The target is hydrogenase 3 maturation endopeptidase HyCI from Thermoplasmata. Its binding site combines helical surface with loops, and the binder is a 70-residue helical miniprotein.

Target sequence: MCIGNREGGDDSVGPYIADRLGSVNLESMKVIDAGTVPENYTSVVKRENPKILLIIDAVEMGLEPGEIRVVPKEKIGVMTISTHGIPISVLIGYLEKYVKDIIFIGIQPKVMSGKLTSVVKESGDRLVRILKENNLKTIKTLS

Starting binder: MTRDERILAELQRQFRELLVALKTKNKAAKVRRMKAFIRKVERIKKKYGMYSEPMQNFLNILHWKLEQLQ

Predicted structure:
Amino acid sequence: MCIGNREGGDDSVGPYIADRLGSVNLESMKVIDAGTVPENYTSVVKRENPKILLIIDAVEMGLEPGEIRVVPKEKIGVMTISTHGIPISVLIGYLEKYVKDIIFIGIQPKVMSGKLTSVVKESGDRLVRILKENNLKTIKTLS
Amino acid sequence: MTRDERILAELQRQFRELLVALKTKNKAAKVRRMKAFIRKVERIKKKYGMYSEPMQNFLNILHWKLEQLQ
């Protein structure tokens, strides 16, 4: 599940990753471009019944632009930066009744307006490669 | 945005504000307020004929949240 606003600068990195993954037919992965309304796709997640749900969004983590982290559940509530309808922490809590493993992957933005910056675009491309190679364990956890 | 999309977005915004307001309340008050909000959403759903999947997804989340409070 990729989250973001295509017109919001680096907030478009989620939709960008969805576009890049959508050009590849991966048998073990379904890509959801949720845009700014991930709450509207809960029924899709339930129908697909995945073993692992990846949630990808641009999020302020206090890191250098383009840094990628797995965000622990306990940190997500204090990091609710996007103006989505339902808080992402509430959405994750709900989806945990249907999906055993939910992993939130945050990408540190540089700017949240205008176009996707080159540094964050490169991070998106790196994450696409990590996902294609099934190398999730190489992603650092936010401390 | 369509009329239904505007209504649902406003209800979702009100839910966010409700969650903030609940932080300072005891369990019984949380349950009462959550039940009242669900009744409001159901009334609006019926009034405007909003039987689509996005509204049902929202209601499912609200019922889950109520269960968490009980």

The site has a polar part, including Glu39, Asn40, Ser43 and Arg47, and a hydrophobic part formed by Ile86, Pro87, Val90 and Tyr94. The starting binder meets them with helices 1 and 3. Every structure and outcome here reflects how a prediction model sees the interface, and none is a laboratory measurement.

The first mutant changes binder Glu53 to Leu and Asn57 to Ala, and it comes out behind in the prediction. Both original helix 3 residues hydrogen bond to target Ser43, while Glu53 also pairs with target Arg47 and Asn57 bonds to the backbone of target Asn40. Nonpolar side chains cannot make these bonds, which may explain why the mutant has no reliable placement.

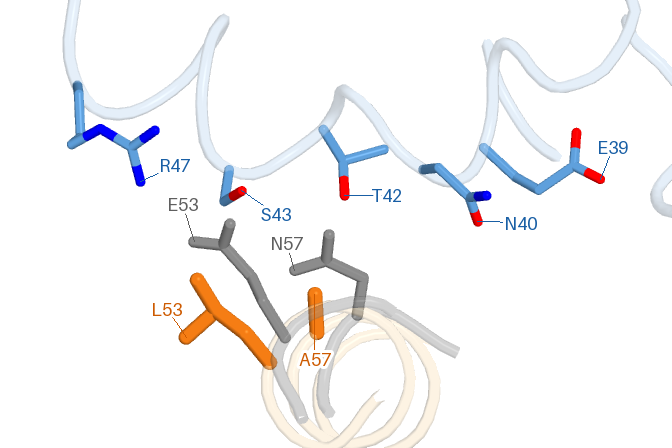
Glu53 to Leu and Asn57 to Ala, overlaid on the earlier pose near target Asn40, Ser43 and Arg47, with old side chains gray, new ones orange and target residues blue. In every panel, a dashed line is a polar contact in that particular model; the text goes by what most predictions agree on, which may be fewer bonds.

Again from the starting design, Phe15 to Met and Leu19 to Phe weaken the modelled interaction. On helix 1, Phe15 normally rests against target Ile86 and Val90, and Leu19 against target Pro87. Both replacements are hydrophobic, yet the pose becomes uncertain, suggesting that shape matters here too.

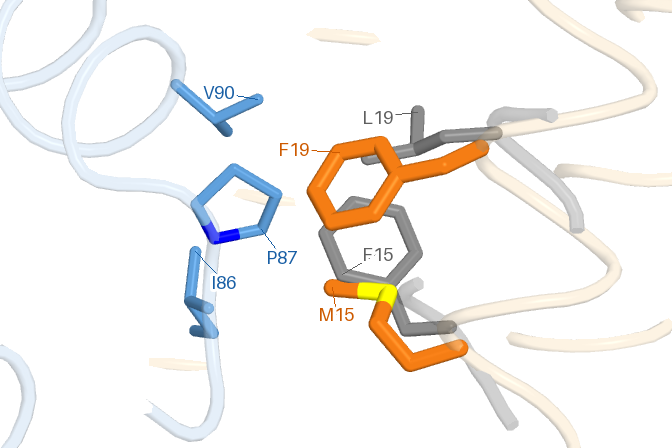
Phe15 to Met and Leu19 to Phe, overlaid on the earlier pose beside target Ile86, Pro87 and Val90.

With Asn60 to Ile and Trp64 to Met on helix 3, the binder falls behind in the prediction. Both original residues touch target Tyr94, and Trp64 also covers target Gly93 and Lys97. Methionine lacks that broad ring surface, a possible cost, although the new contacts are too uncertain to read.

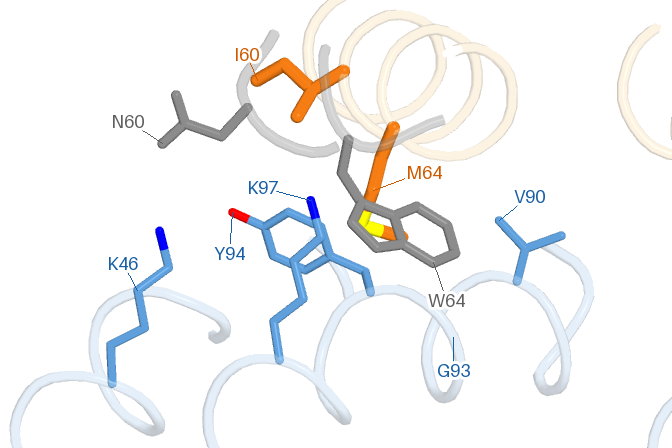
Asn60 to Ile and Trp64 to Met near target Gly93, Tyr94 and Lys97.

Changing Phe15 to Val and Glu53 to Tyr leaves the prediction about level. The binder adopts a different pose, however. Val15 meets target Pro87 in place of Ile86 and Val90, and Tyr53 lies against target Glu74 in place of Ser43 and Arg47. The tie therefore says little about how these residues suit the original pose, and the starting design remains the best design so far.

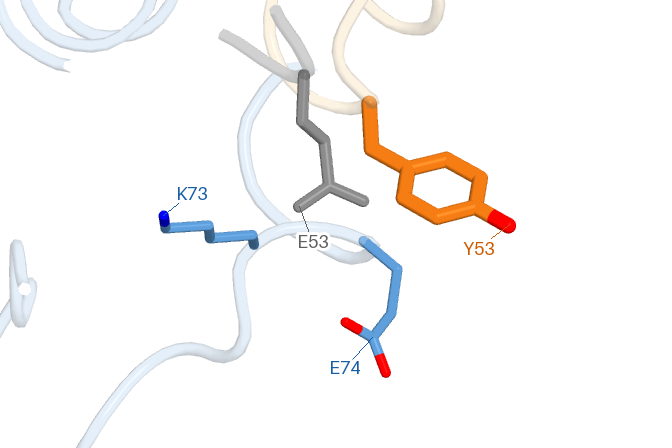
Glu53 to Tyr near target Lys73 and Glu74, with the old binder overlaid on the new pose.

Leu19 to Pro with Glu53 to Gln gives a weaker modelled interaction and no dependable pose. Proline may distort helix 1 where leucine meets target Pro87. Glutamine can still hydrogen bond, but it lacks the charge for a salt bridge to target Arg47.

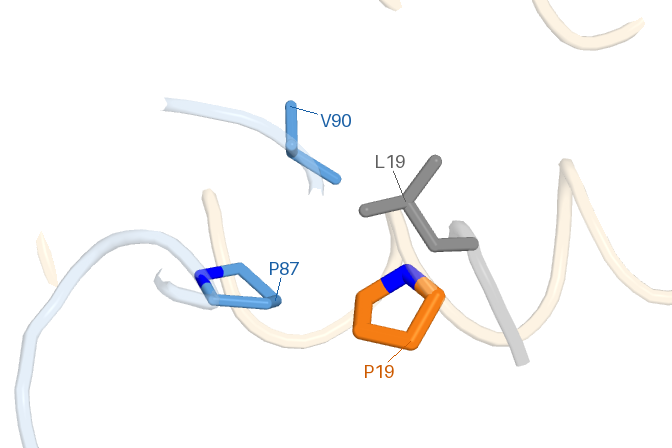
Leu19 to Pro, superimposed on the earlier pose by target Pro87 and Val90.

The mutant carrying Arg16 to Lys and Trp64 to Met comes out behind in the prediction, with its position unresolved. From helix 1, Arg16 hydrogen bonds to the backbone of target His84 and Gly85 and leans on Pro87. Lysine keeps the charge but lacks arginine's flat, branched set of donors. Removing the tryptophan ring from target Tyr94 may also contribute.

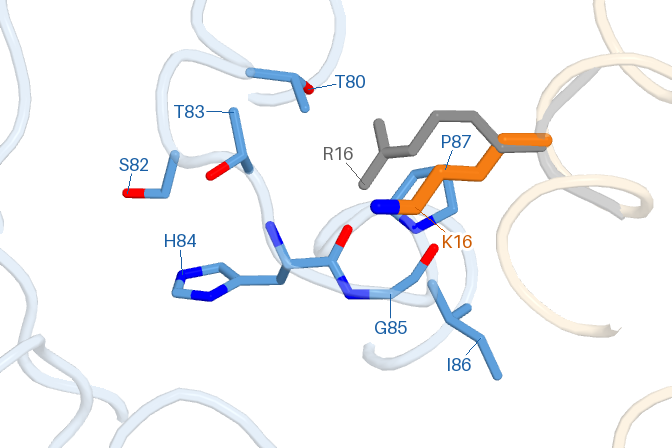
Arg16 to Lys, overlaid on the earlier pose at target His84, Gly85 and Pro87.

After Gln12 to Asn and Leu19 to Met, both on helix 1, the modelled interaction gets weaker. Gln12 reaches target Glu39 and Gly85, and asparagine may be too short to do so. Methionine offers target Pro87 a more flexible partner than leucine. Without a trustworthy pose, both explanations are tentative.

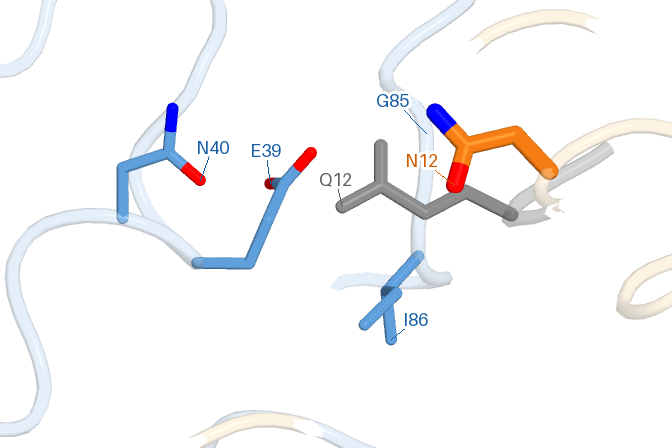
Gln12 to Asn, set on the earlier pose near target Glu39, Asn40 and Gly85.

Pairing Gln12 to Asn with Asn57 to Tyr puts the binder behind in the prediction, and it finds no clear placement. Besides shortening the reach toward target Glu39, this puts a bulky ring where a small amide bonds to target Asn40 and Ser43. Tyrosine probably cannot reproduce that geometry.

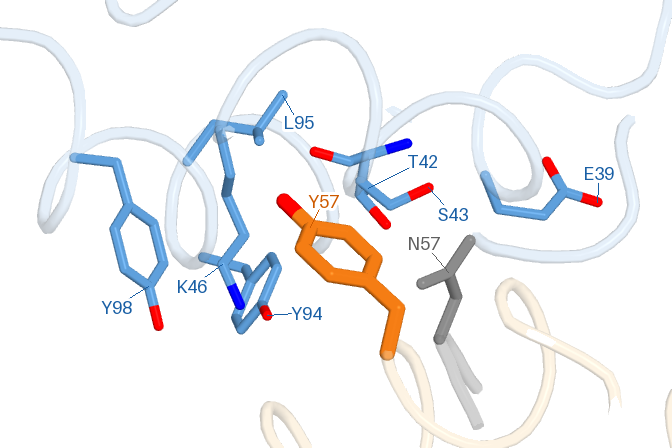
Asn57 to Tyr, overlaid on the earlier pose among target Ser43, Lys46 and Tyr94.

Gln12 to Glu and Glu67 to His make the modelled interaction weaker. Glutamate would bring a negative charge next to target Glu39, so repulsion is plausible, though the mutant's pose is uncertain. Binder Glu67, on helix 3, only grazes target Lys97, but its share of the loss cannot be separated.

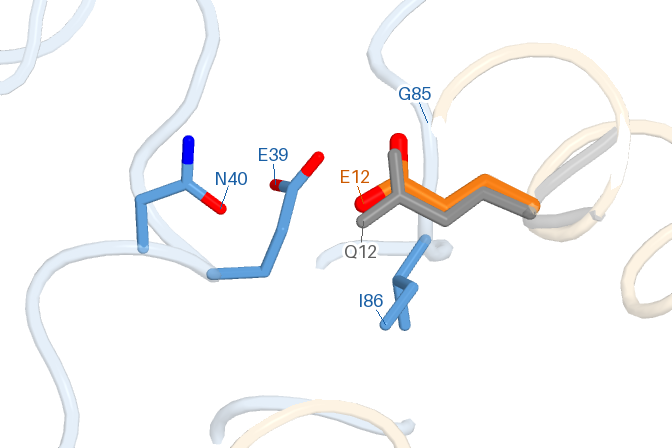
Gln12 to Glu, superimposed on the earlier pose beside target Glu39 and Asn40.

With Arg16 to Met and Ile61 to Met, the mutant trails in the prediction and cannot be placed reliably. Methionine cannot donate arginine's hydrogen bonds to the target loop. On helix 3, it may also fit against target Ile86 and Tyr94 less snugly than the branched Ile61 does.

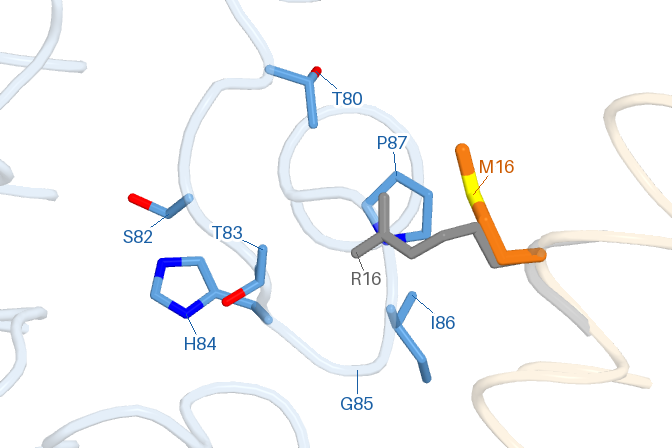
Arg16 to Met, overlaid on the earlier pose at target His84, Gly85 and Pro87.

Arg16 to Lys returns alongside Asn60 to Met, and the modelled interaction weakens. The replacements alter the partners of the target's His84 and Gly85 backbone and of its Tyr94 ring, and no convincing pose emerges. Both Lys16 mutants lose ground, hinting that charge alone is insufficient there, although each carries a second change.

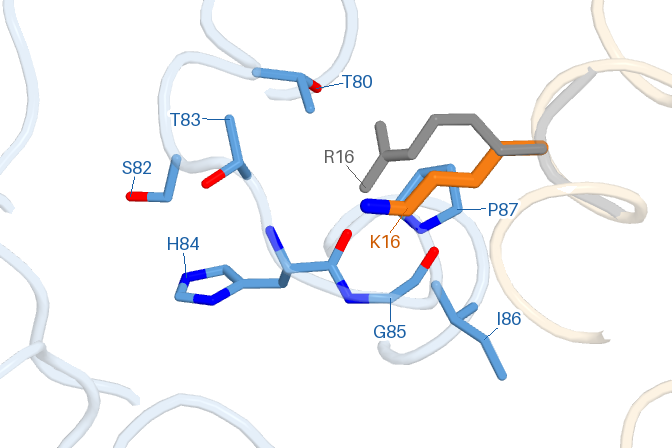
Arg16 to Lys, set on the earlier pose beside target His84 through Pro87.

Leu19 to Phe combined with Glu53 to Arg comes out behind in the prediction. Arginine would face target Arg47 with a like charge where glutamate makes a salt bridge, and phenylalanine may crowd target Pro87. These readings rest on the old contacts, since the new arrangement is unclear.

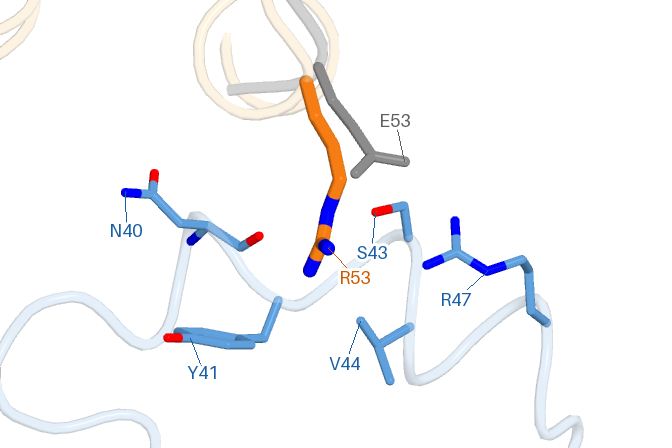
Glu53 to Arg, overlaid on the earlier pose near target Ser43 and Arg47.

For Arg16 to Met with Phe58 to Ala, the modelled interaction is weaker and the pose is poorly defined. Both changes plausibly loosen the hold on one target loop. The first removes the donors to His84 and Gly85, and the second removes a helix 3 ring that lies against Ile86.

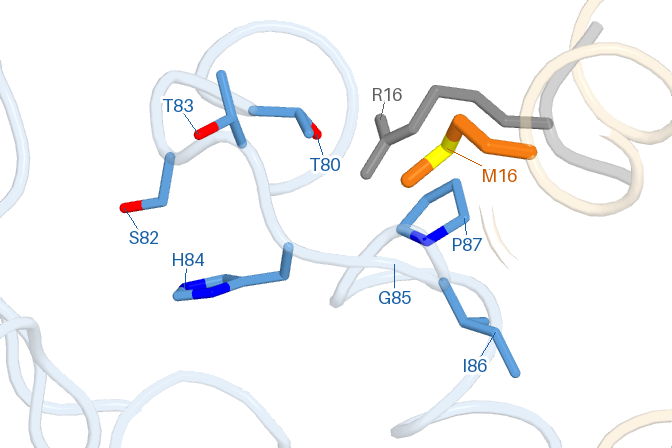
Arg16 to Met, superimposed on the earlier pose by target His84, Gly85 and Ile86.

Gln12 to Lys and Ile44 to Thr, still made on the starting design, come out far ahead in the prediction. Lys12 keeps the contacts with target Glu39 and Gly85, and adds a salt bridge to Glu39, a hydrogen bond to Asn40 and packing against Ile86. Binder position 44, on helix 2, has no lasting target contact before or after. Lysine is thus the likelier source of the gain, though it is not tested alone. Both replacements carry forward in the best design so far.

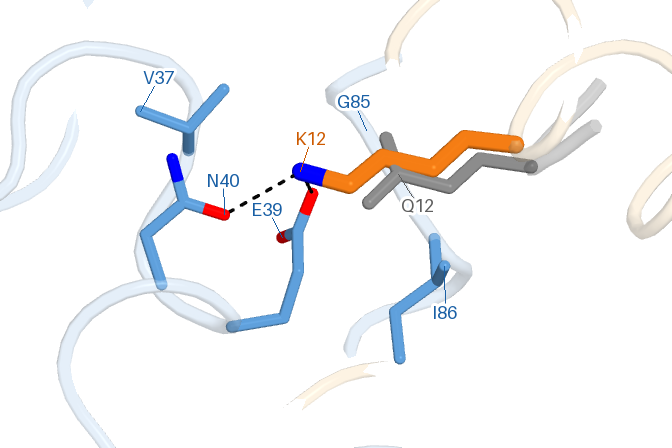
Gln12 to Lys among target Glu39, Asn40, Gly85 and Ile86.

Adding Met34 to Ala and Asn60 to Asp makes the modelled interaction stronger. Where Asn60 rests on target Tyr94, Asp60 only brushes that ring and target Lys46. Attraction to the lysine's positive charge may help, but binder position 34 on helix 2 has no steady partner on the target, and the contacts do not clearly explain the gain. This mutant becomes the best design so far.

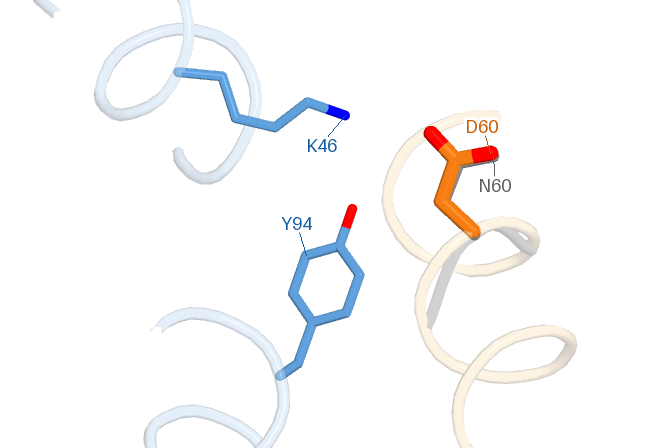
Asn60 to Asp beside target Lys46 and Tyr94.

On that background, Phe15 to Leu and Glu67 to Asn fall behind in the prediction. Leu15 still touches target Ile86 but no longer reaches Val90, and Asn67 gives up the faint contact with target Lys97. Reduced coverage of the hydrophobic patch is a reasonable explanation, perhaps together with the lost negative charge.

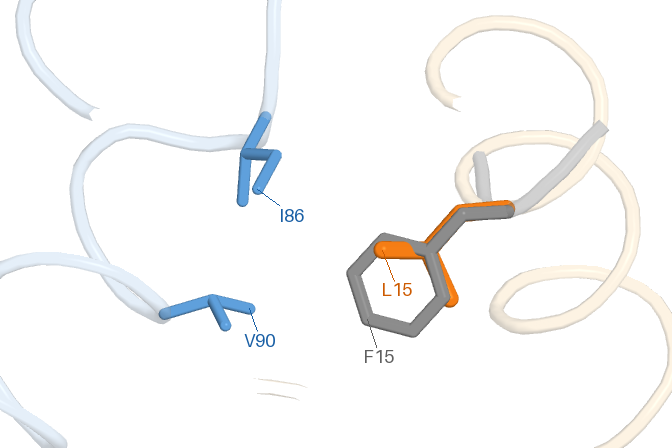
Phe15 to Leu with target Ile86 and Val90.

Val20 to Glu and Thr44 to Ile leave the modelled interaction essentially unchanged, and neither is kept. Neither binder position, on helices 1 and 2 respectively, engages the target steadily in either form. Restoring Ile44 at no evident cost supports the idea that Lys12 drives the earlier large gain.

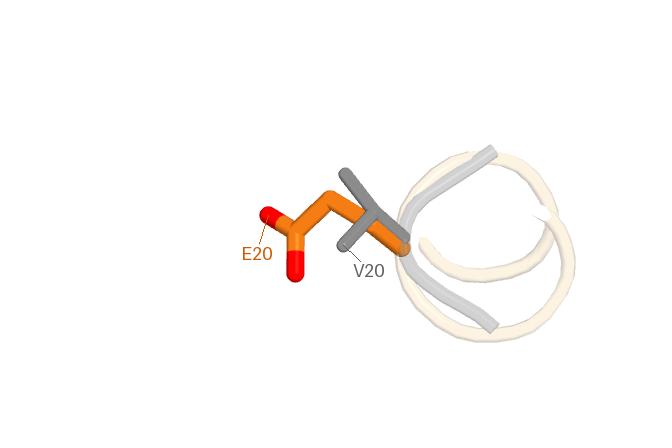
Val20 to Glu, with no target residue near enough to draw.

Lys12 to Arg with Asp60 to Tyr comes out far behind in the prediction. Arg12 makes the same kinds of contact as lysine, including the salt bridge to target Glu39. Tyr60 lies against target Tyr94, while binder Asn57 loses its packing against target Ser43. The larger side chains may shift the fit, and the negative charge near target Lys46 is gone, but the contacts do not account for so large a drop.

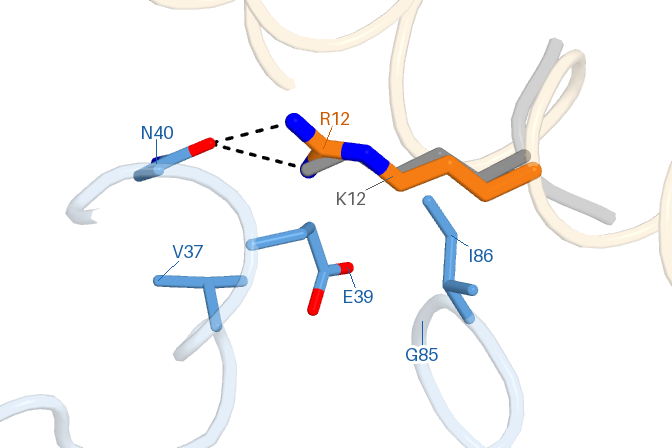
Lys12 to Arg among target Glu39, Asn40, Gly85 and Ile86.

With Phe15 to Val and Glu67 to Ala, the modelled interaction gets much weaker. Neither new residue keeps a steady target contact, although binder Glu53 gains packing against target Ser43. Valine appears too short to reach target Ile86 and Val90. The earlier Val15 mutant that holds level has a different pose, which may explain the contrast.

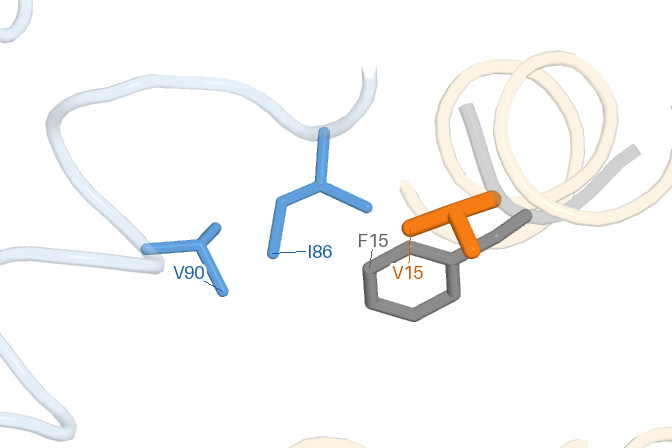
Phe15 to Val with target Ile86 and Val90.

The best design overall carries Gln12 to Lys, Met34 to Ala, Ile44 to Thr and Asn60 to Asp. It comes out far ahead of the start in the prediction, with a confidently modelled interface.

Final binder: MTRDERILAELKRQFRELLVALKTKNKAAKVRRAKAFIRKVERTKKKYGMYSEPMQNFLDILHWKLEQLQ

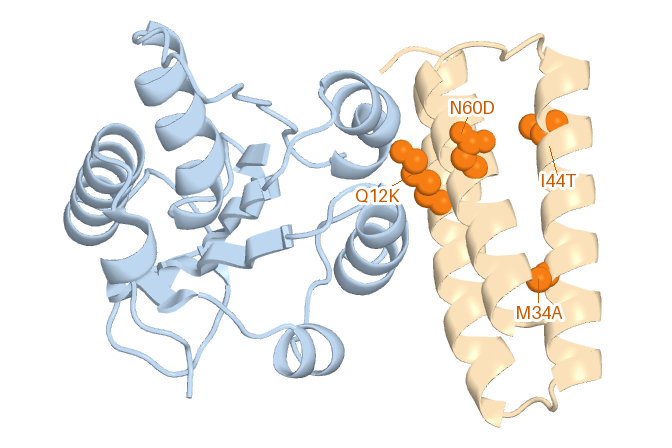
The final complex, with the target pale blue, the binder pale orange and side chains that differ from the start as orange spheres.

The predictions favor a binder that covers the target's hydrophobic patch and matches the polar groups beside it. On helix 1, that means lysine at position 12 for target Glu39 and Asn40, phenylalanine at 15 spanning Ile86 and Val90, arginine at 16 for the His84 and Gly85 backbone, and leucine at 19 against Pro87. On helix 3, binder Glu53 and Asn57 supply the bonds to target Arg47, Ser43 and Asn40, while binder Phe58, Ile61 and Trp64 provide nonpolar bulk over target Ile86 and Tyr94. Aspartate at binder position 60 is favored more tentatively.

Because the replacements come in pairs, these individual preferences are inferences. The predictions argue against placing like charges opposite target Glu39 or Arg47, shrinking the binder's aromatic contacts, removing its hydrogen bonds to the target backbone, or putting proline in a contacting helix. Even chemically similar replacements deserve caution, since reach and shape seem to matter along with charge and hydrophobicity.